Client: My target is a DUF2087 domain-containing protein from Cyanophyceae, possibly just one domain of it: MIGRDQVKKMLSRLLNGGLLNRLPKKFSDTELLMASAASSFSAKQQYSEQEVNDHLVNWLRGFTDPTGLDHVTVRRCLIDLKFLLRNPSGSSYWTNEAKISSVLALEARSIHPRDVLSEIQREREARKRVARNDHE

My starting binder is a nanobody: QVQLVESGGGLVQAGGSLRLSCAASRSTFRFNYMGWYRQAPGKQRELVADISSDGETDYADSVKGRFTIARDNAKNTAYLQMNSLKPEDTAVYYCNALRIGPLVINLWGQGTQVTVSS

Computed backbone of the complex, before any changes:
Amino acid sequence: MIGRDQVKKMLSRLLNGGLLNRLPKKFSDTELLMASAASSFSAKQQYSEQEVNDHLVNWLRGFTDPTGLDHVTVRRCLIDLKFLLRNPSGSSYWTNEAKISSVLALEARSIHPRDVLSEIQREREARKRVARNDHE
Amino acid sequence: QVQLVESGGGLVQAGGSLRLSCAASRSTFRFNYMGWYRQAPGKQRELVADISSDGETDYADSVKGRFTIARDNAKNTAYLQMNSLKPEDTAVYYCNALRIGPLVINLWGQGTQVTVSS
Repeated sequence: MIGRDQVKKMLSRLLNGGLLNRLPKKFSDTELLMASAASSFSAKQQYSEQEVNDHLVNWLRGFTDPTGLDHVTVRRCLIDLKFLLRNPSGSSYWTNEAKISSVLALEARSIHPRDVLSEIQREREARKRVARNDHE
Repeated sequence: QVQLVESGGGLVQAGGSLRLSCAASRSTFRFNYMGWYRQAPGKQRELVADISSDGETDYADSVKGRFTIARDNAKNTAYLQMNSLKPEDTAVYYCNALRIGPLVINLWGQGTQVTVSS
């Protein structure tokens, strides 16, 4: 189970180069990212596949490049890693709270990758201003 | 290094058929999913169909009943049979293969043009 600081550290590493354009190659990073995605859904609610798609498109906005990482890839990972469950027909989806809790501490669920990227960009801009104002 | 080798595609009259193939060359493992996306000019890339290693399929609503995806796990190859083609199916079709763990691998083919004339 991973806490707030560890989630921020992992996301900062993944997003240091800007928009995420692929799944992390390291399995533990992908599992943590998928747990974060799953935690954005409402617990004990059932979703149609289209509702899952729309939710994931919205969740990915602002921190991913969709030409490299899209909502279908994320949905497939969520299903395979058991963060998201579905009936055999695929007509209904719901979160696996036990699986999410096994990976993320409750306090880590408030961290959105979009916000982590925004903070990196703000810090980068602040360092540029200090560097420009630094007179020898 | 694993590469996706795509074949099929081309120009066809409305109502016609095409068959796309995608093989994962030099792979020593199976992919959890293989499938196709497509991108028409001015539109976002969308899933057309994919198939899991266990044979579970998923189709875009716009192609259900017209397209059939299958895979041959021994050859690491997927096939997309496209029947009753419409001008709206005109796009570049990209093969995709996804493996989840112990390394995560998400591969894309170079793309194959499919053009359906009315």

Where does it sit?

Consultant: On a largely helical site that includes target R75, R76 and D80, bordered by loops carrying L23, K25 and D70. These structures and all effects on binding come from computation, with nothing measured. Numbering is sequential along each chain, without an antibody scheme.

Client: What does I105E do in the binder's CDR3?

Consultant: I105 has no stable contact with the target. The mutation is predicted to improve binding and is kept. E105 only grazes target K25, but their opposite charges probably help.

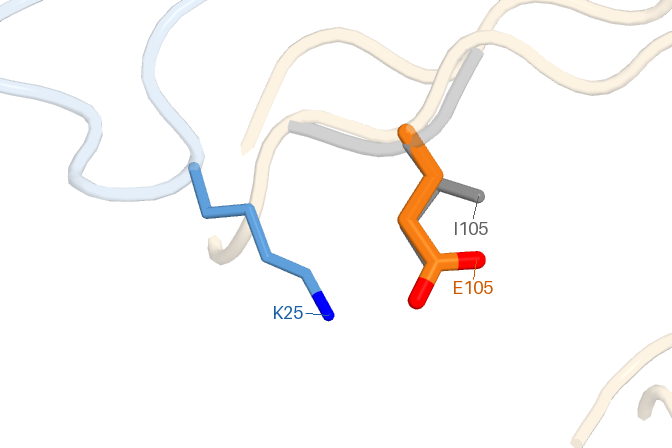
I105E beside target K25, with the old side chain gray, the new one orange and target residues blue. In every panel, a dashed line is a polar contact in that particular model; the text follows the consensus of the predictions, so the two can differ.

Client: And Y33N/L98E on top of that?

Consultant: Y33, in CDR1, rests against target R76 and D80 and hydrogen-bonds to D80, while CDR3's L98 contacts target T73 and R76. The pair is expected to reduce affinity sharply and is dropped. No reliable pose emerges, and this candidate cannot separate the two effects.

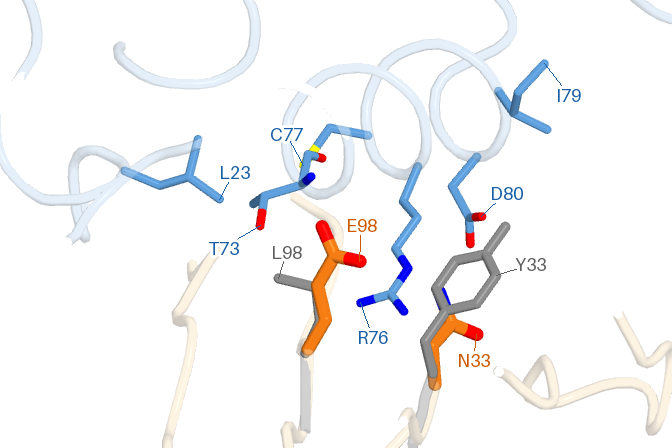
Y33N/L98E laid onto the earlier pose, near target T73, R76 and D80.

Client: What about D58E in CDR2?

Consultant: D58 forms a salt bridge with target R75, close to the like-charged E49. This candidate is expected to enhance affinity and becomes the best design so far. E58 remains near E49 but bridges both R75 and R76, perhaps helped by its longer reach.

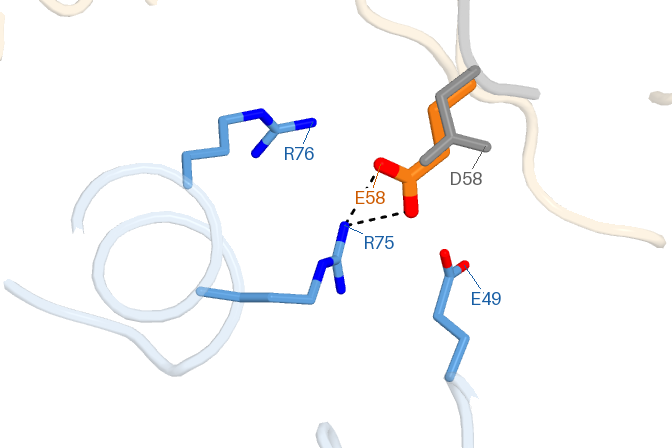
D58E with target E49, R75 and R76.

Client: Suppose E58T then replaces that glutamate and its arginine contacts?

Consultant: That is predicted to impair binding, so E58 stays. Threonine makes no lasting target contact, presumably being too short and lacking the charge.

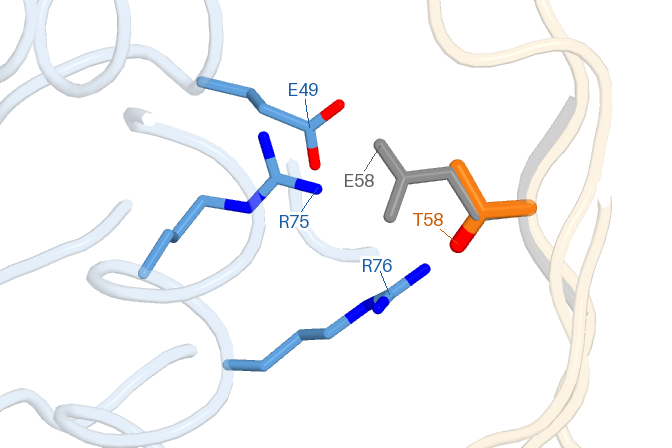
E58T with target E49, R75 and R76.

Client: How does Y33G/V104L fare?

Consultant: Y33 lies against target R76 and D80. V104, in CDR3, nestles among target L23, K25, F27 and T30, with a backbone hydrogen bond to K25. Together the mutations are predicted to impair binding severely, leaving no trustworthy pose. Losing the ring may matter, but leucine's own effect is unknown.

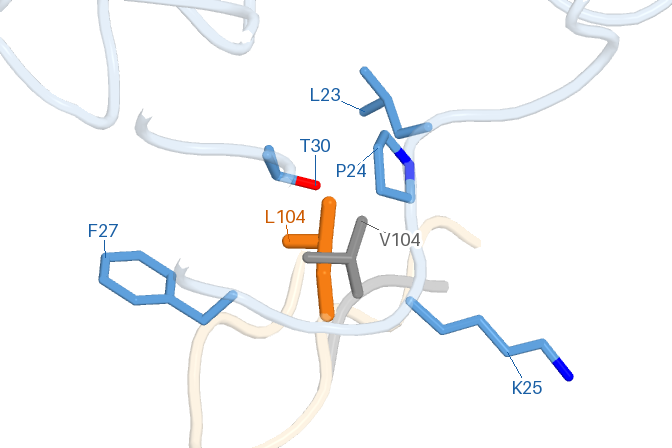
V104L among target L23, K25, F27 and T30.

Client: And Y33N alone, at the contact with target R76 and D80?

Consultant: It is expected to reduce affinity greatly. Asparagine still hydrogen-bonds to D80, but the packing goes and the pose shifts. Binder N32 loses its bond to D80, and framework Y37 leaves target D70. A hydrogen bond alone seems insufficient here.

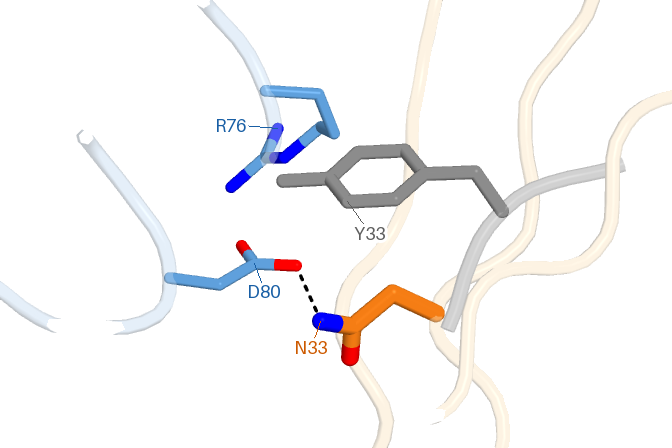
Y33N with target R76 and D80.

Client: What happens with P102R/N106H in CDR3?

Consultant: P102 only brushes target F27, and N106 lightly touches target L23, G68 and T73. The pair is predicted to improve binding, and both carry forward. R102 still just brushes F27, whereas H106 packs against target R22, L23 and L69 and hydrogen-bonds to the L23 backbone. Binder L98 trades target T73 for L23, and framework W108 settles against G68. The contacts suggest a useful role for the histidine ring, though neither mutation is tested alone.

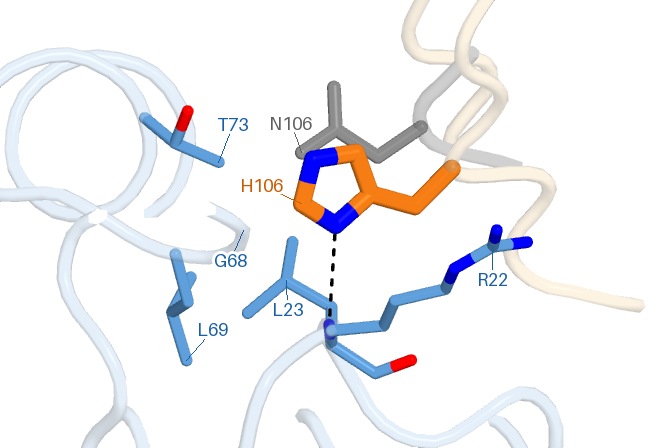
N106H among target R22, L23, G68, L69 and T73.

Client: What if H106D swaps out the ring lying on those target loops?

Consultant: The swap is expected to reduce affinity, so H106 stays. Aspartate makes only glancing contacts and loses the bond to target L23. It probably covers too little surface, and it cannot donate a hydrogen bond as histidine can.

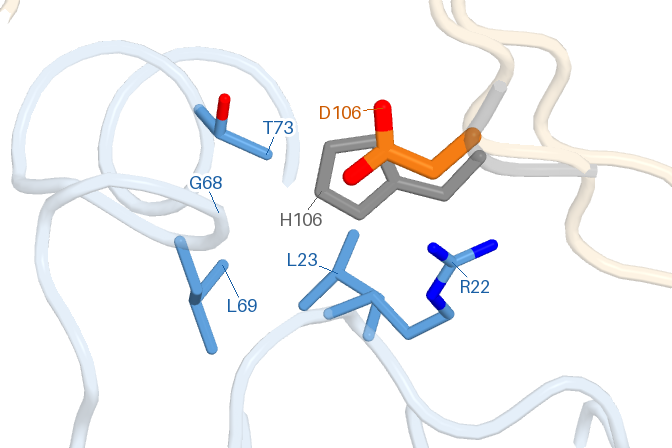
H106D among target R22, L23, G68, L69 and T73.

Client: Tyrosine offers target D80 a hydroxyl. What about Y33S?

Consultant: Against the best design so far, it is predicted to impair binding heavily. Serine touches target R76 but loses D80, likely because its hydroxyl cannot reach.

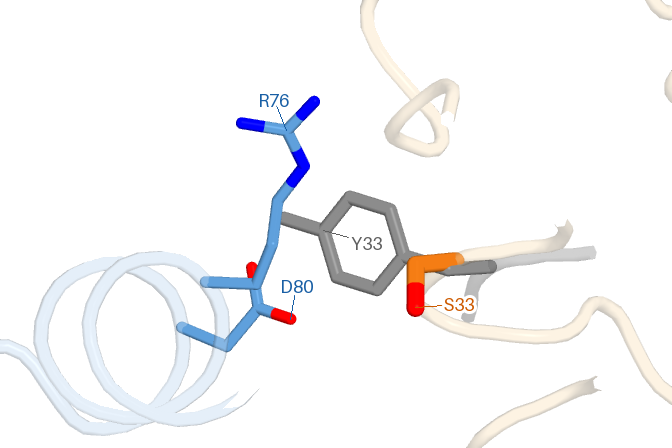
Y33S with target R76 and D80.

Client: And Y33W, changing the ring that meets target R76 and D80?

Consultant: Tryptophan is expected to reduce affinity, though less drastically. It keeps the R76 packing and D80 hydrogen bond but stops packing against D80, and binder N32 loses its bond there. The larger ring appears to be only a partial substitute.

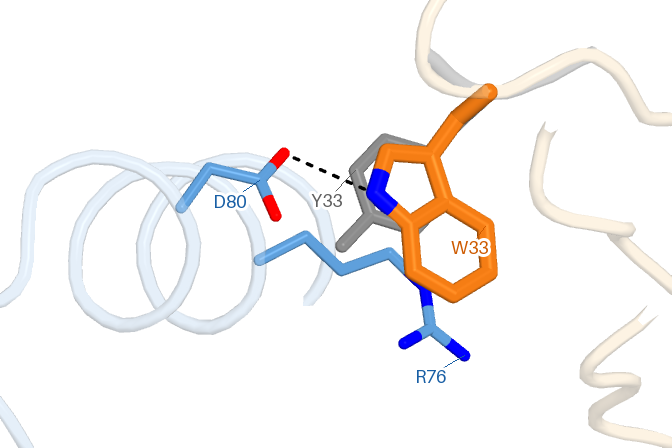
Y33W with target R76 and D80.

Client: How about Y33Q at the same contacts?

Consultant: This candidate is predicted to impair binding badly. There is no dependable pose to interpret, though a flexible amide plausibly cannot replace a flat, rigid ring.

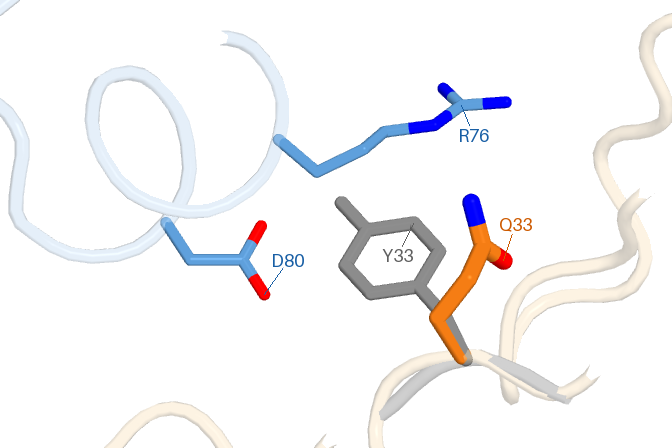
Y33Q laid onto the earlier pose, near target R76 and D80.

Client: E58 pairs with target R75 and R76. What does reverting it, E58D, do?

Consultant: The reversion is expected to reduce affinity. Aspartate shows both salt bridges here and is still near target E49, so the contacts do not explain the difference. Glutamate may simply offer better geometry.

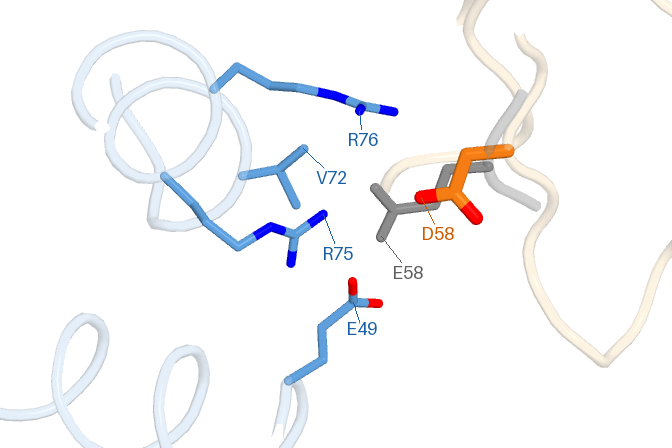
E58D with target E49, V72, R75 and R76.

Client: What of Y33I, with a hydrophobic chain where tyrosine meets target R76 and D80?

Consultant: Isoleucine is predicted to impair binding strongly. It packs against R76 but loses D80, probably lacking both the reach and a polar group. A salt bridge that binder E105 makes with target K25 in the best design so far also disappears.

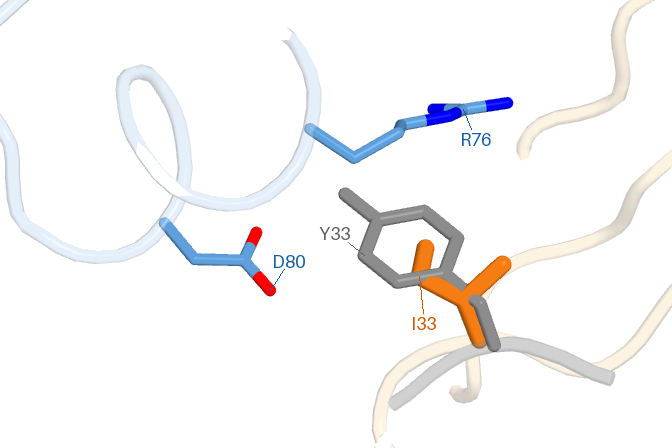
Y33I with target R76 and D80.

Client: And I100M in CDR3?

Consultant: I100 fits against target C77, D80 and L81. The mutation is expected to reduce affinity markedly. Methionine retains C77 and L81 but loses D80, as does binder N32. Isoleucine's compact, branched shape may suit this patch better.

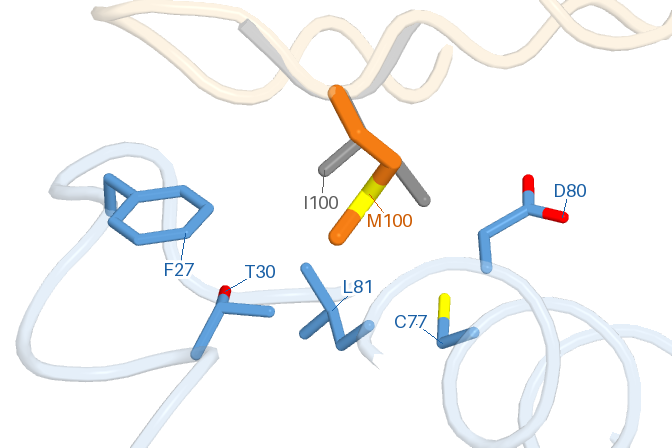
I100M among target F27, T30, C77, D80 and L81.

Client: L98 now leans on target L23. What does L98R do?

Consultant: It is predicted to impair binding severely, with no convincing pose. A long, charged side chain may be hard to accommodate where leucine packs.

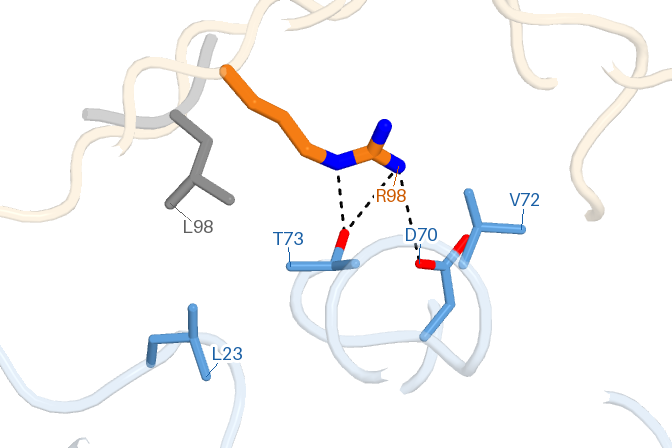
L98R near target L23, D70, V72 and T73.

Client: What about N32Y, where CDR1 hydrogen-bonds to target D80?

Consultant: That is expected to reduce affinity greatly. Tyrosine finds no stable contact, and CDR3 loses contacts with target K25 and R22. The ring is probably too bulky to take asparagine's place.

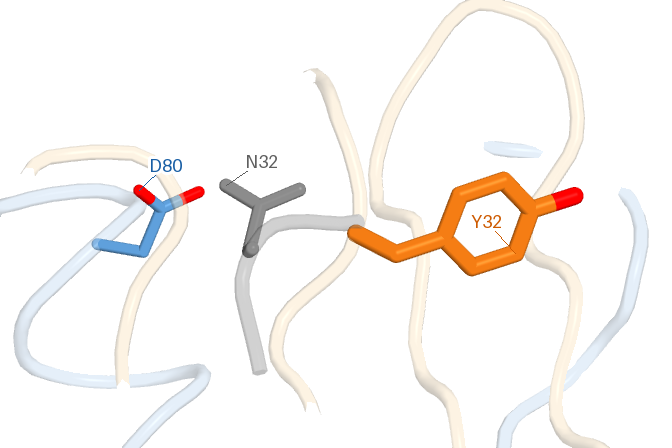
N32Y beside target D80.

Client: And Y33W/H106D together?

Consultant: Y33 holds target R76 and D80, and H106 lies on target R22, L23 and L69. The combination is predicted to impair binding sharply, more than either mutation alone. W33 keeps only its R76 packing, and D106 merely skims target G68 and T73. Weakening separate parts of the interface seems to compound the loss.

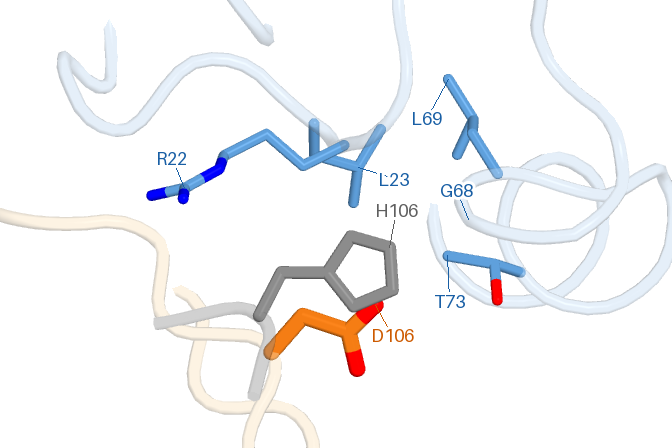
H106D, from Y33W/H106D, among target R22, L23, G68, L69 and T73.

Client: Which design comes out best overall?

Consultant: The one carrying D58E/P102R/I105E/N106H. It has a confidently modelled interface, and its mutations together are expected to enhance affinity greatly over the start: QVQLVESGGGLVQAGGSLRLSCAASRSTFRFNYMGWYRQAPGKQRELVADISSDGETEYADSVKGRFTIARDNAKNTAYLQMNSLKPEDTAVYYCNALRIGRLVEHLWGQGTQVTVSS

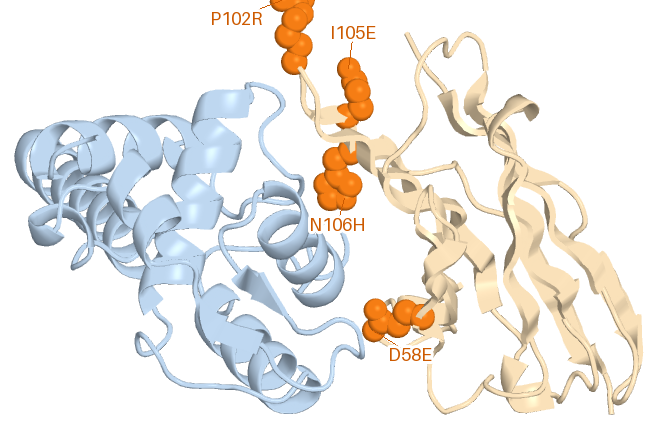
The final complex, with the target pale blue, the binder pale orange and side chains that differ from the start as orange spheres.

Client: So what does this target want from a binder?

Consultant: The predictions favor surrounding target D80 with a small hydrogen-bonding N32, a branched hydrophobic I100, and Y33, which both packs and hydrogen-bonds. They favor glutamate at binder position 58 for target R75 and R76, and at 105 for target K25. Around target L23, they favor the ring and hydrogen bond of H106, alongside hydrophobic L98 and V104. The separate contributions of V104 and R102 remain unknown.

They disfavor every tested replacement of binder Y33, bulk at 32, methionine at 100, arginine at 98, aspartate at 106 and a shorter side chain at 58.